# Reading a minibinder interface, change by change

The target is a putative transcriptional regulator from Gammaproteobacteria, possibly just one domain of it.

Target sequence: MDLGQRVARVKQQNIALKPKEFQLLLLLVQNQGRVFHRDELLNKIWGYEAFPSTRTVDNHILHLRQKLPSLNIETHRGVGYRLREEQK

Starting design, a 74-residue minibinder: QASSSSRSRRRLFEIIAAAAASFHEQVLEKIEEAREKGDEDEIREAIEDLIELGKSYREVMERFEREEREEQSQ

A model of the two together, with the target as the first chain:
Amino acid sequence: MDLGQRVARVKQQNIALKPKEFQLLLLLVQNQGRVFHRDELLNKIWGYEAFPSTRTVDNHILHLRQKLPSLNIETHRGVGYRLREEQK
Amino acid sequence: QASSSSRSRRRLFEIIAAAAASFHEQVLEKIEEAREKGDEDEIREAIEDLIELGKSYREVMERFEREEREEQSQ
């Protein structure tokens, strides 16, 4: 009875992701445990014309961490990011 | 300790569902703006994006529900 309404009840107060942030989140969730290179994320989410900076990826990861502090997004320095299933 | 994986999956499930709802509203708003401008290509593109992201979202949620069912031992 309330399954879809439960989702709608949470949506606005706790999580307001921009479209690219949501796309990034879904990609990470679909491939939990996989380390994505920053260039790979930039290409998959923004396309190959995002040359100026992989800092766009870094900023979106920062925003995901800020908006969803319970997510365990690991930084792999010099490489990229991955979403871990569980934080220890 | 019971299943810390189960708690983490449940929390992630709630996060994804809320984010999907927010994204869905944003795409619908984009569609309405494109209709007002008469931009049929943009309308088609946004609808296709909604369908594709919906498929991805459904696959993720079905995976979470299956994993939760496998841990439904009480």
């Amino acid at each position: 009875m309330d399954l879809g309404q439960r989702v709608a009840r949470v949506k606005q107060q706790n999580i307001a992701l921009k479209p690219k942030e949501f796309q990034l989140l879904l990609l990470l969730v679909q491939n939990q445990g996989r380390v994505f290179h920053r260039d790979e994320l930039l290409n998959k989410i923004w396309g190959y014309e995002a040359f100026p900076s992989t800092r766009t990826v870094d900023n979106h990861i920062l925003h995901l961490r800020q908006k969803l502090p319970s997510l365990n997004i690991e930084t792999h320095r010099g490489v990229g990011y991955r979403l871990r299933e569980e934080q220890k | 300790q019971a299943s810390s994986s189960s708690r983490s999956r449940r929390r992630l499930f709630e996060i994804i569902a809320a984010a999907a709802a927010s994204f869905h509203e944003q795409v619908l708003e984009k569609i309405e703006e494109a209709r007002e401008k008469g931009d049929e290509d943009e309308i088609r593109e946004a609808i296709e994006d909604l369908i594709e992201l919906g498929k991805s979202y459904r696959e993720v949620m079905e995976r979470f529900e299956r994993e939760e069912r496998e841990e439904q031992s009480q």

The design lays two helices against the target. Below, target residues are labelled as such, and all others belong to the binder. On helix 1, L12 and I16 meet a hydrophobic patch of target L25, L26 and V29, while A19, A20 and F23 surround target F22. On helix 2, L53 rests against target Q23, S56 hydrogen-bonds to target Q30, and V60 meets target V29 and Q30.

Every structure and every effect on binding here is a computational prediction, not a measurement. Each round alters the parent sequence, meaning the best design so far.

## Round 1: S8M, A18Y, L53W

On helix 1, S8 grazes target E86 and A18 grazes target I15. On helix 2, L53 rests against target Q23.

Once these changes are made, the predicted interaction is undermined, and the parent sequence stays. No reliable pose emerges. All three side chains grow, so crowding is plausible, but none can be singled out.

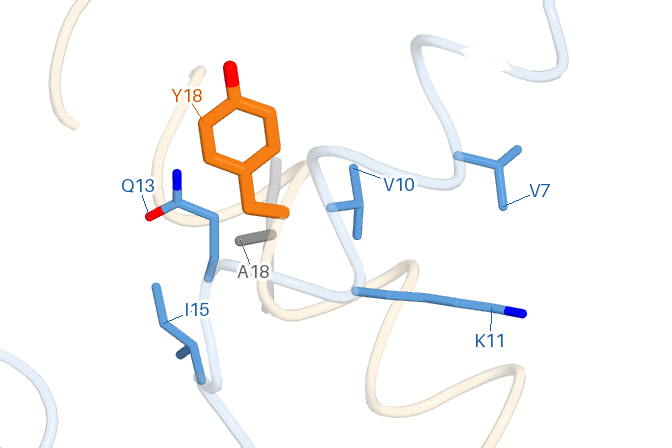
A18Y near target V10, K11 and I15, with the old side chain gray, the new one orange and target residues blue. Here and below, any dashes link polar atoms that lie close in one sampled model; the text counts only contacts that most of the models share.

## Round 2: E52H, R63Q

Both positions lie on helix 2. E52 has no stable partner, and R63 only brushes target V29, Q30 and Q32.

The predicted effect on binding is positive, and both changes are kept. H52 lies against target Q23 and hydrogen-bonds to it, while Q63 settles against target Q30. Largely uncharged polar groups may suit these glutamines better, though either change could be responsible.

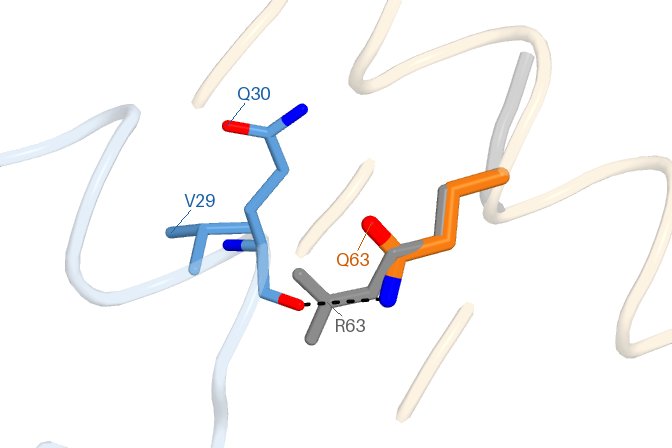
R63Q beside target V29 and Q30, with the old binder laid onto the new pose.

## Round 3: S4P

S4, at the start of helix 1, lightly touches target Q87.

The modelled complex bearing S4P is likely no different in strength from the parent's, so the change is dropped. Proline finds no lasting contact, suggesting that this position contributes little.

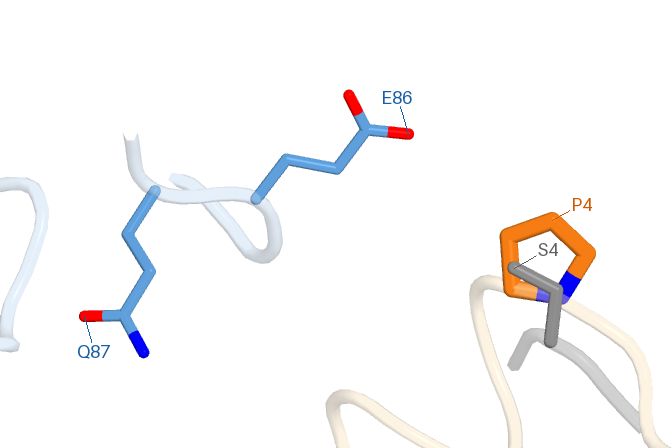
S4P near target E86 and Q87.

## Round 4: D49Y, S56T

On helix 2, D49 grazes target P19, and S56 now rests on target L26.

I'd call this pair neutral for predicted binding, and the parent sequence stands. Y49 leans on target P19 and hydrogen-bonds to its backbone and to target Q23, while T56 stays on target L26. H52 loses its packing against target Q23, so gains and losses may cancel.

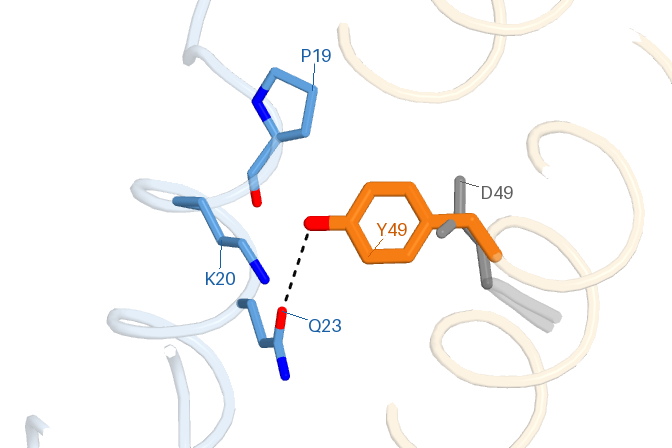
D49Y beside target P19, K20 and Q23.

## Round 5: L12V, A18F, A20L

Along helix 1, L12 contacts target V29, A18 brushes target I15, and A20 sits against target F22.

This variant's predicted binding falls far below the parent's, and it is discarded. It cannot be placed with confidence. Enlarging two alanines may hold the helix off the surface, while valine shortens the reach of position 12.

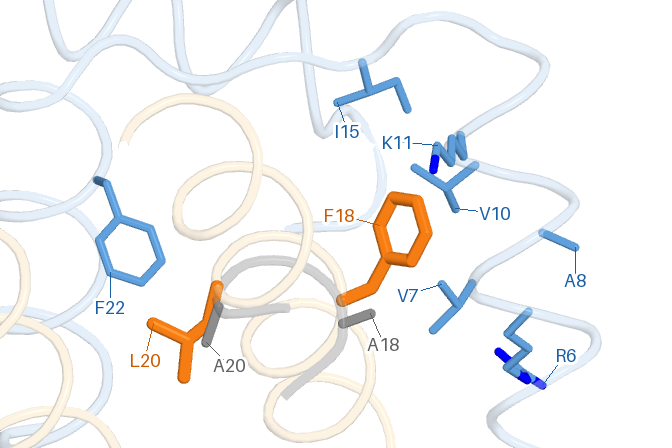
A18F and A20L with target V7, V10, I15 and F22.

## Round 6: L12Y, Q26E, H52K

L12 contacts target V29, Q26 on helix 1 rests on target A16, and H52 hydrogen-bonds to target Q23.

With these changes made, the computed interaction weakens, so none is kept. Y12 reaches target V29, Q32, L71 and L83 and hydrogen-bonds to the backbone of target R84. However, E26 only skims target A16 and L17, and K52 gives up target Q23 and sits near the positive target K20. Repulsion and lost contacts may outweigh whatever tyrosine adds.

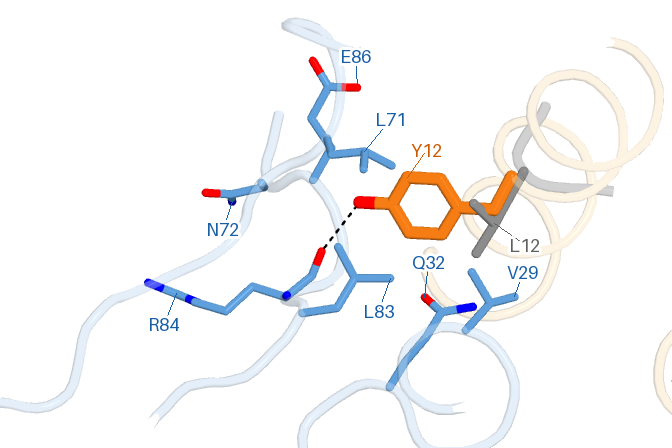
L12Y among target V29, Q32, L71, L83 and R84.

## Round 7: S5A, Q26E, L53F, S56Y

S5 on helix 1 has no regular partner, and Q26 touches target A16. L53 lies against target F22 and Q23, and S56 against target L26.

The predicted effect on binding is negative, leaving the parent sequence in place. Without a dependable pose the cause is uncertain, but two aromatic rings a helical turn apart may overfill the space.

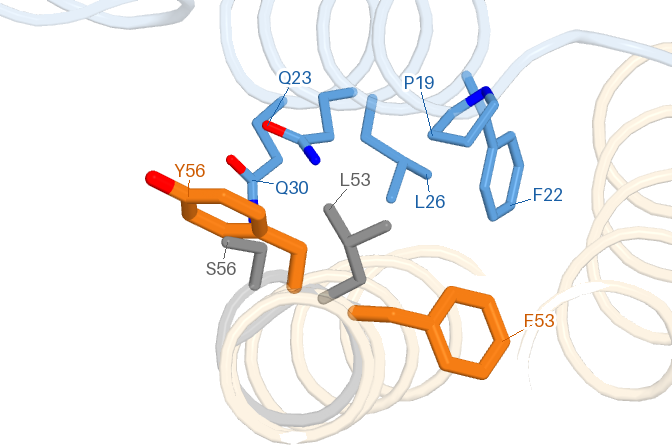
L53F and S56Y near target F22, Q23 and L26.

## Round 8: S4W, S5R, L12D

S4 grazes target Q87, S5 makes no lasting contact, and L12 rests on target V29.

The modelled complex is likely far looser than the parent's, and the changes are dropped. No clear pose is found. L12D is the chemical suspect, since burying a carboxylate against valine strips away its water without offering a polar partner.

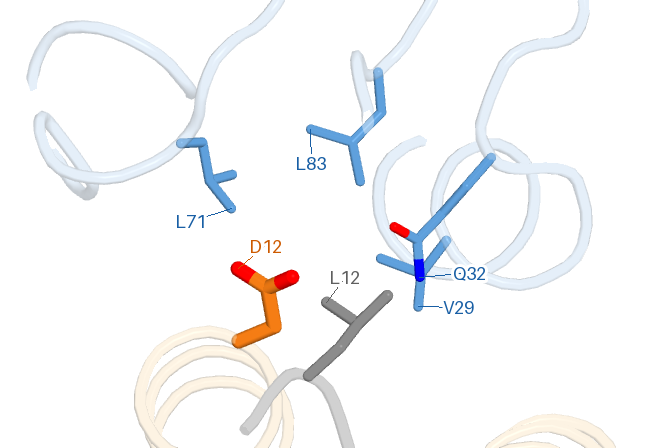
L12D near target V29, L71 and L83.

## Round 9: F23W

F23 on helix 1 lies against target P19 and F22.

I'd call F23W neutral for predicted binding, so phenylalanine stays. W23 keeps target F22 but loses target P19, and H52 no longer packs against target Q23. The larger ring appears tolerated but brings no advantage.

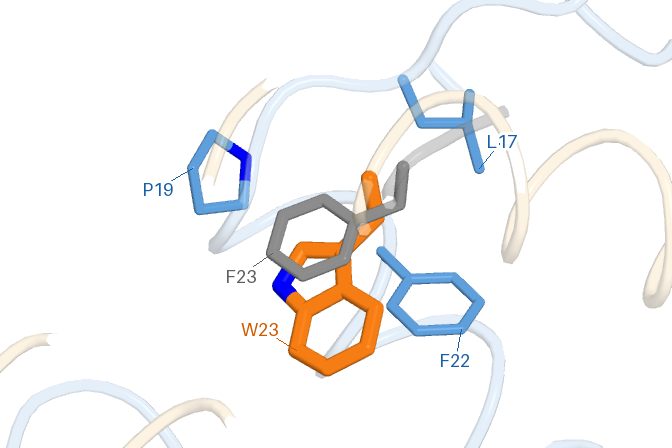
F23W beside target L17, P19 and F22.

## Round 10: I16L, S22R, Y57E, V60A

On helix 1, I16 contacts target L25 and V29, and S22 skims target I15 and A16. On helix 2, Y57 brushes target F22 and L26, and V60 meets target V29 and Q30.

The variant's predicted binding greatly underperforms the parent's, so it is set aside. Its placement is unresolved. V60A trims a hydrophobic side chain and Y57E brings charge near nonpolar residues, either of which could hurt.

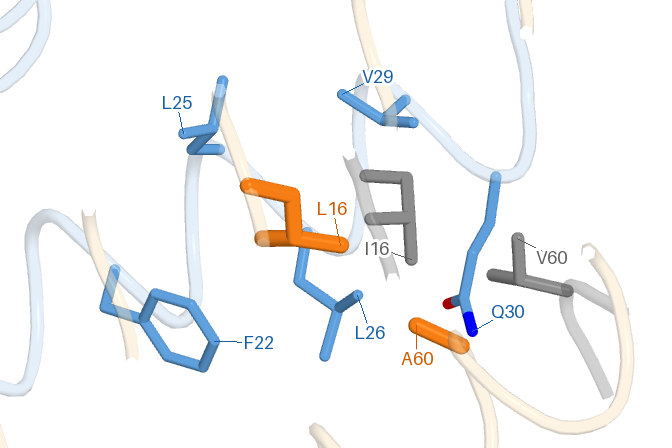
I16L and V60A with target L25, L26, V29 and Q30.

## Round 11: L12D, L53R

L12 covers target V29, while L53 covers target F22 and Q23.

Once both are replaced, the predicted interaction is severely undermined, and the leucines stay. No trustworthy pose results. Each helix trades a hydrophobic contact for a charge, which is probably costly to bury.

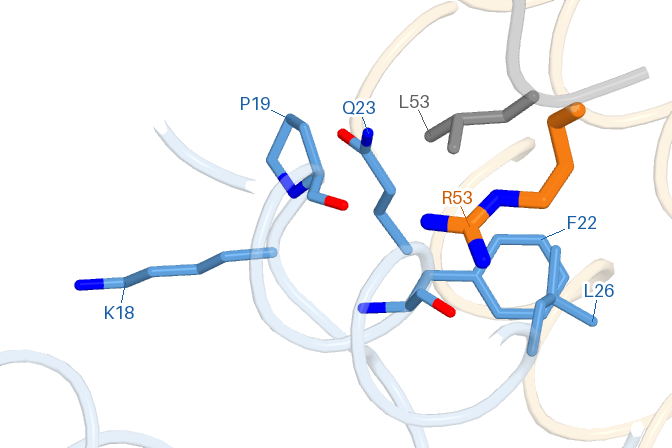
L53R near target P19, F22 and Q23, with the variant laid onto the earlier design's pose.

## Round 12: E25A, L53K, S56M, V60P

E25 on helix 1 has no stable partner. L53 touches target F22 and Q23, S56 touches target L26, and V60 touches target V29 and Q30.

The computed effect on binding is strongly negative, and nothing carries forward. The pose is uncertain, but lysine again puts charge near target F22, and proline, lacking a backbone NH, may distort helix 2.

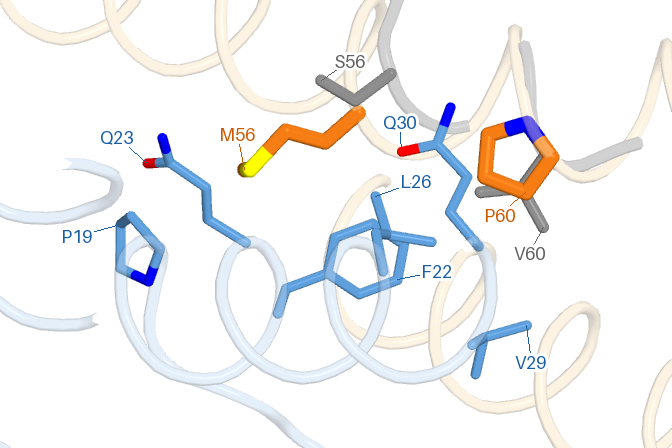
V60P and S56M near target L26, V29 and Q30, with the variant laid onto the earlier design's pose.

## Round 13: L53I

L53 sits against target F22 and Q23.

The modelled complex bearing L53I is likely tighter, and this variant becomes the parent sequence. I53 keeps both partners and adds target P19. Elsewhere, A18 settles on target I15, and H52 loses its packing against target Q23. This lone change earns the credit: isoleucine matches leucine in size and hydrophobicity, so its different branching probably fits better.

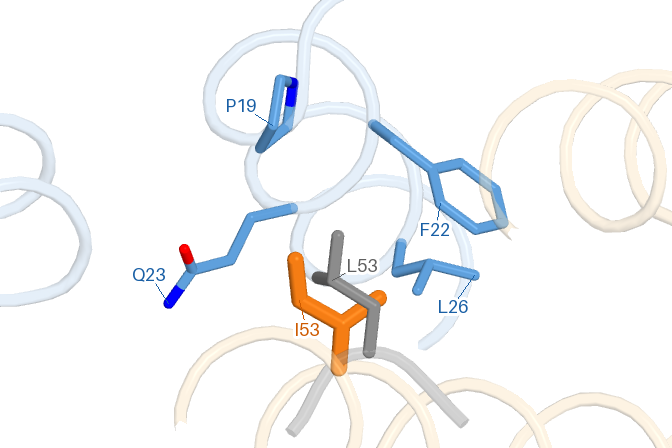
L53I among target P19, F22, Q23 and L26.

## Round 14: S4P, R9H, A19I, S22V

On helix 1, S4 and R9 currently lack steady partners. A19 contacts target L17 and F22, and S22 hydrogen-bonds to the backbone of target I15.

I'd call this set a predicted winner, and all four changes are kept. I19 retains alanine's partners and reaches target L68, while V22 rests on target A16. P4 remains free, and H9 only grazes target Q32 and E85. D49 gains target P19, although binder I15 and A18 lose packing. Fuller hydrophobic contact at 19 and 22 is a plausible explanation, but neither change is tested alone.

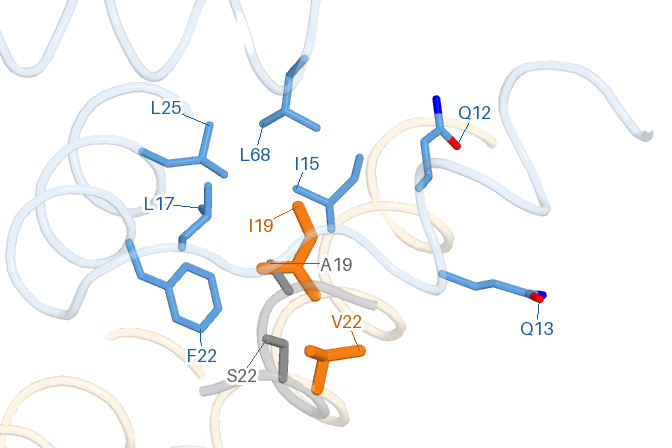
A19I and S22V near target I15, L17, F22 and L68.

## Round 15: S8Q, I16L, F64L, E67Q

S8 hydrogen-bonds to the backbone of target E86, and I16 contacts target L25 and V29. On helix 2, F64 and E67 have no lasting partners.

This variant's predicted binding outperforms the parent's, and it takes over. Q8 lies against target E86, L16 adds target L26, L64 reaches target V29, and Q67 stays free. Y57 replaces S56 against target L26, and V60 picks up target V29. The hydrophobic patch seems better covered. I16L also appears in round 10, so that loss probably owes more to its companions.

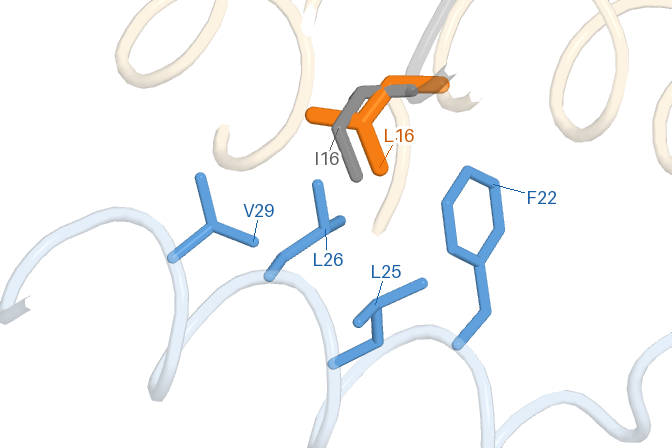
I16L beside target F22, L25, L26 and V29.

## Round 16: Q8N, R11H, L16V, H52L

Q8 touches target E86, and R11 on helix 1 has no stable partner. L16 spans target L25, L26 and V29, and H52 again rests on target Q23.

With these changes, the predicted interaction is sharply weakened, and the parent sequence stays. The pose shifts. V16 trades target L26 for target F22, L52 stays on target Q23, and N8 and H11 hydrogen-bond to target Q32 and R6, respectively. Meanwhile, I53 loses target P19 and F22, and V22 loses target A16. The shorter valine may encourage a shift whose new contacts fail to repay the lost packing.

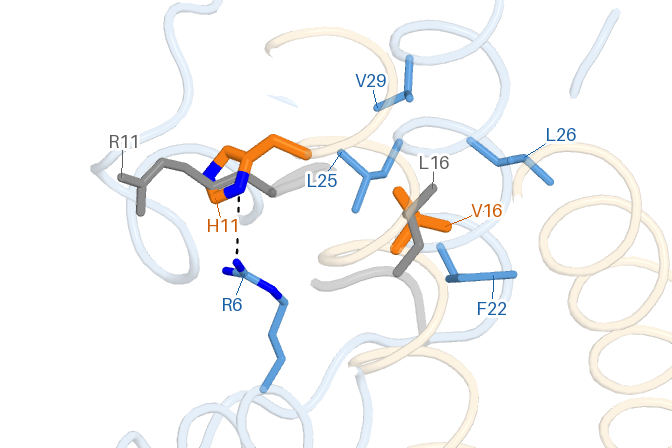
L16V and R11H with target R6, F22, L25, L26 and V29.

## Round 17: R11M, A18G, E68I

R11 on helix 1 and E68 on helix 2 lack steady partners, and A18 brushes target V10.

The predicted effect on binding is positive, and all three changes are kept. M11 skims target S70 and L71, G18 skims target V7 and V10, and I68 stays free. S3 gains contact with target K88. These mostly light contacts do not clearly explain the gain.

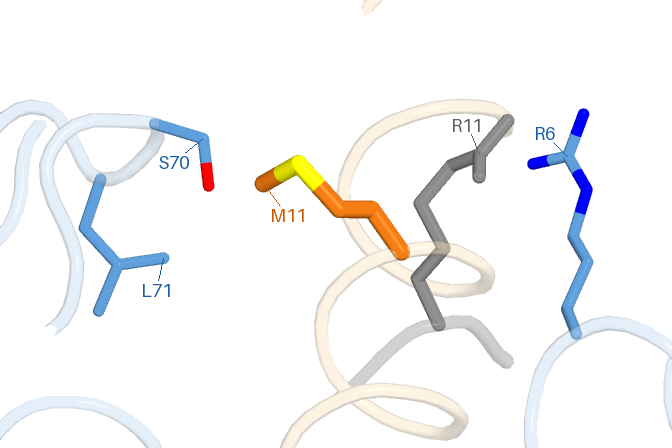
R11M near target R6, S70 and L71.

## The resulting design

The best design comes from round 17, and its predicted binding is far better than the starting design's, with a confidently modelled interface. It carries S4P, S8Q, R9H, R11M, I16L, A18G, A19I, S22V, E52H, L53I, R63Q, F64L, E67Q and E68I.

Final sequence: QASPSSRQHRMLFEILAGIAAVFHEQVLEKIEEAREKGDEDEIREAIEDLIHIGKSYREVMEQLERQIREEQSQ

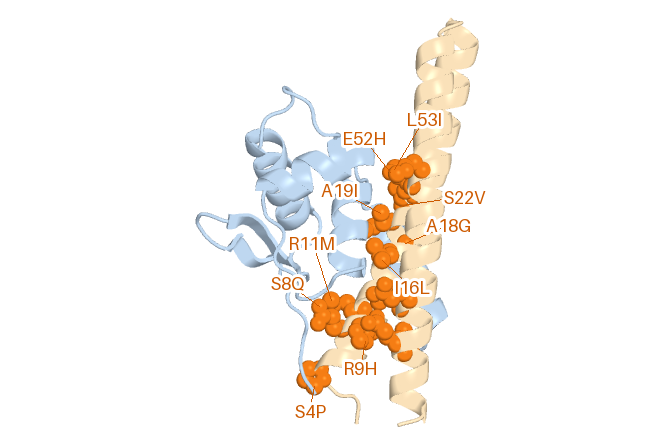
The whole final complex, with the target pale blue, the binder pale orange and side chains that differ from the start as orange spheres.

## What this target wants

The predictions favor a closely fitted hydrophobic face across both helices. Aliphatic L12, L16, V60 and L64 gather around target V29, with Y57 against target L26. I19, A20, F23 and I53 surround target F22, and V22 covers target A16. Isoleucine at 53 is the only gain isolated by a single change, while position 23 accepts either phenylalanine or tryptophan.

Around that face, the favored design is polar. H52 and Q63 meet target Q23 and Q30, Q8 hydrogen-bonds to the backbone of target R84 and E86, and E14 and E25 form salt bridges with target R6 and K11, respectively.

The predictions disfavor variants with charge at 12 or 53, aromatic bulk at 18 or 53, leucine at 20, valine at 16, or alanine or proline at 60. These warnings all come from combined changes, so each remains an inference. Overall, the predictions favor small residues at 18 and 20, medium-sized hydrophobic side chains at the main contacts, and charge kept to the rim.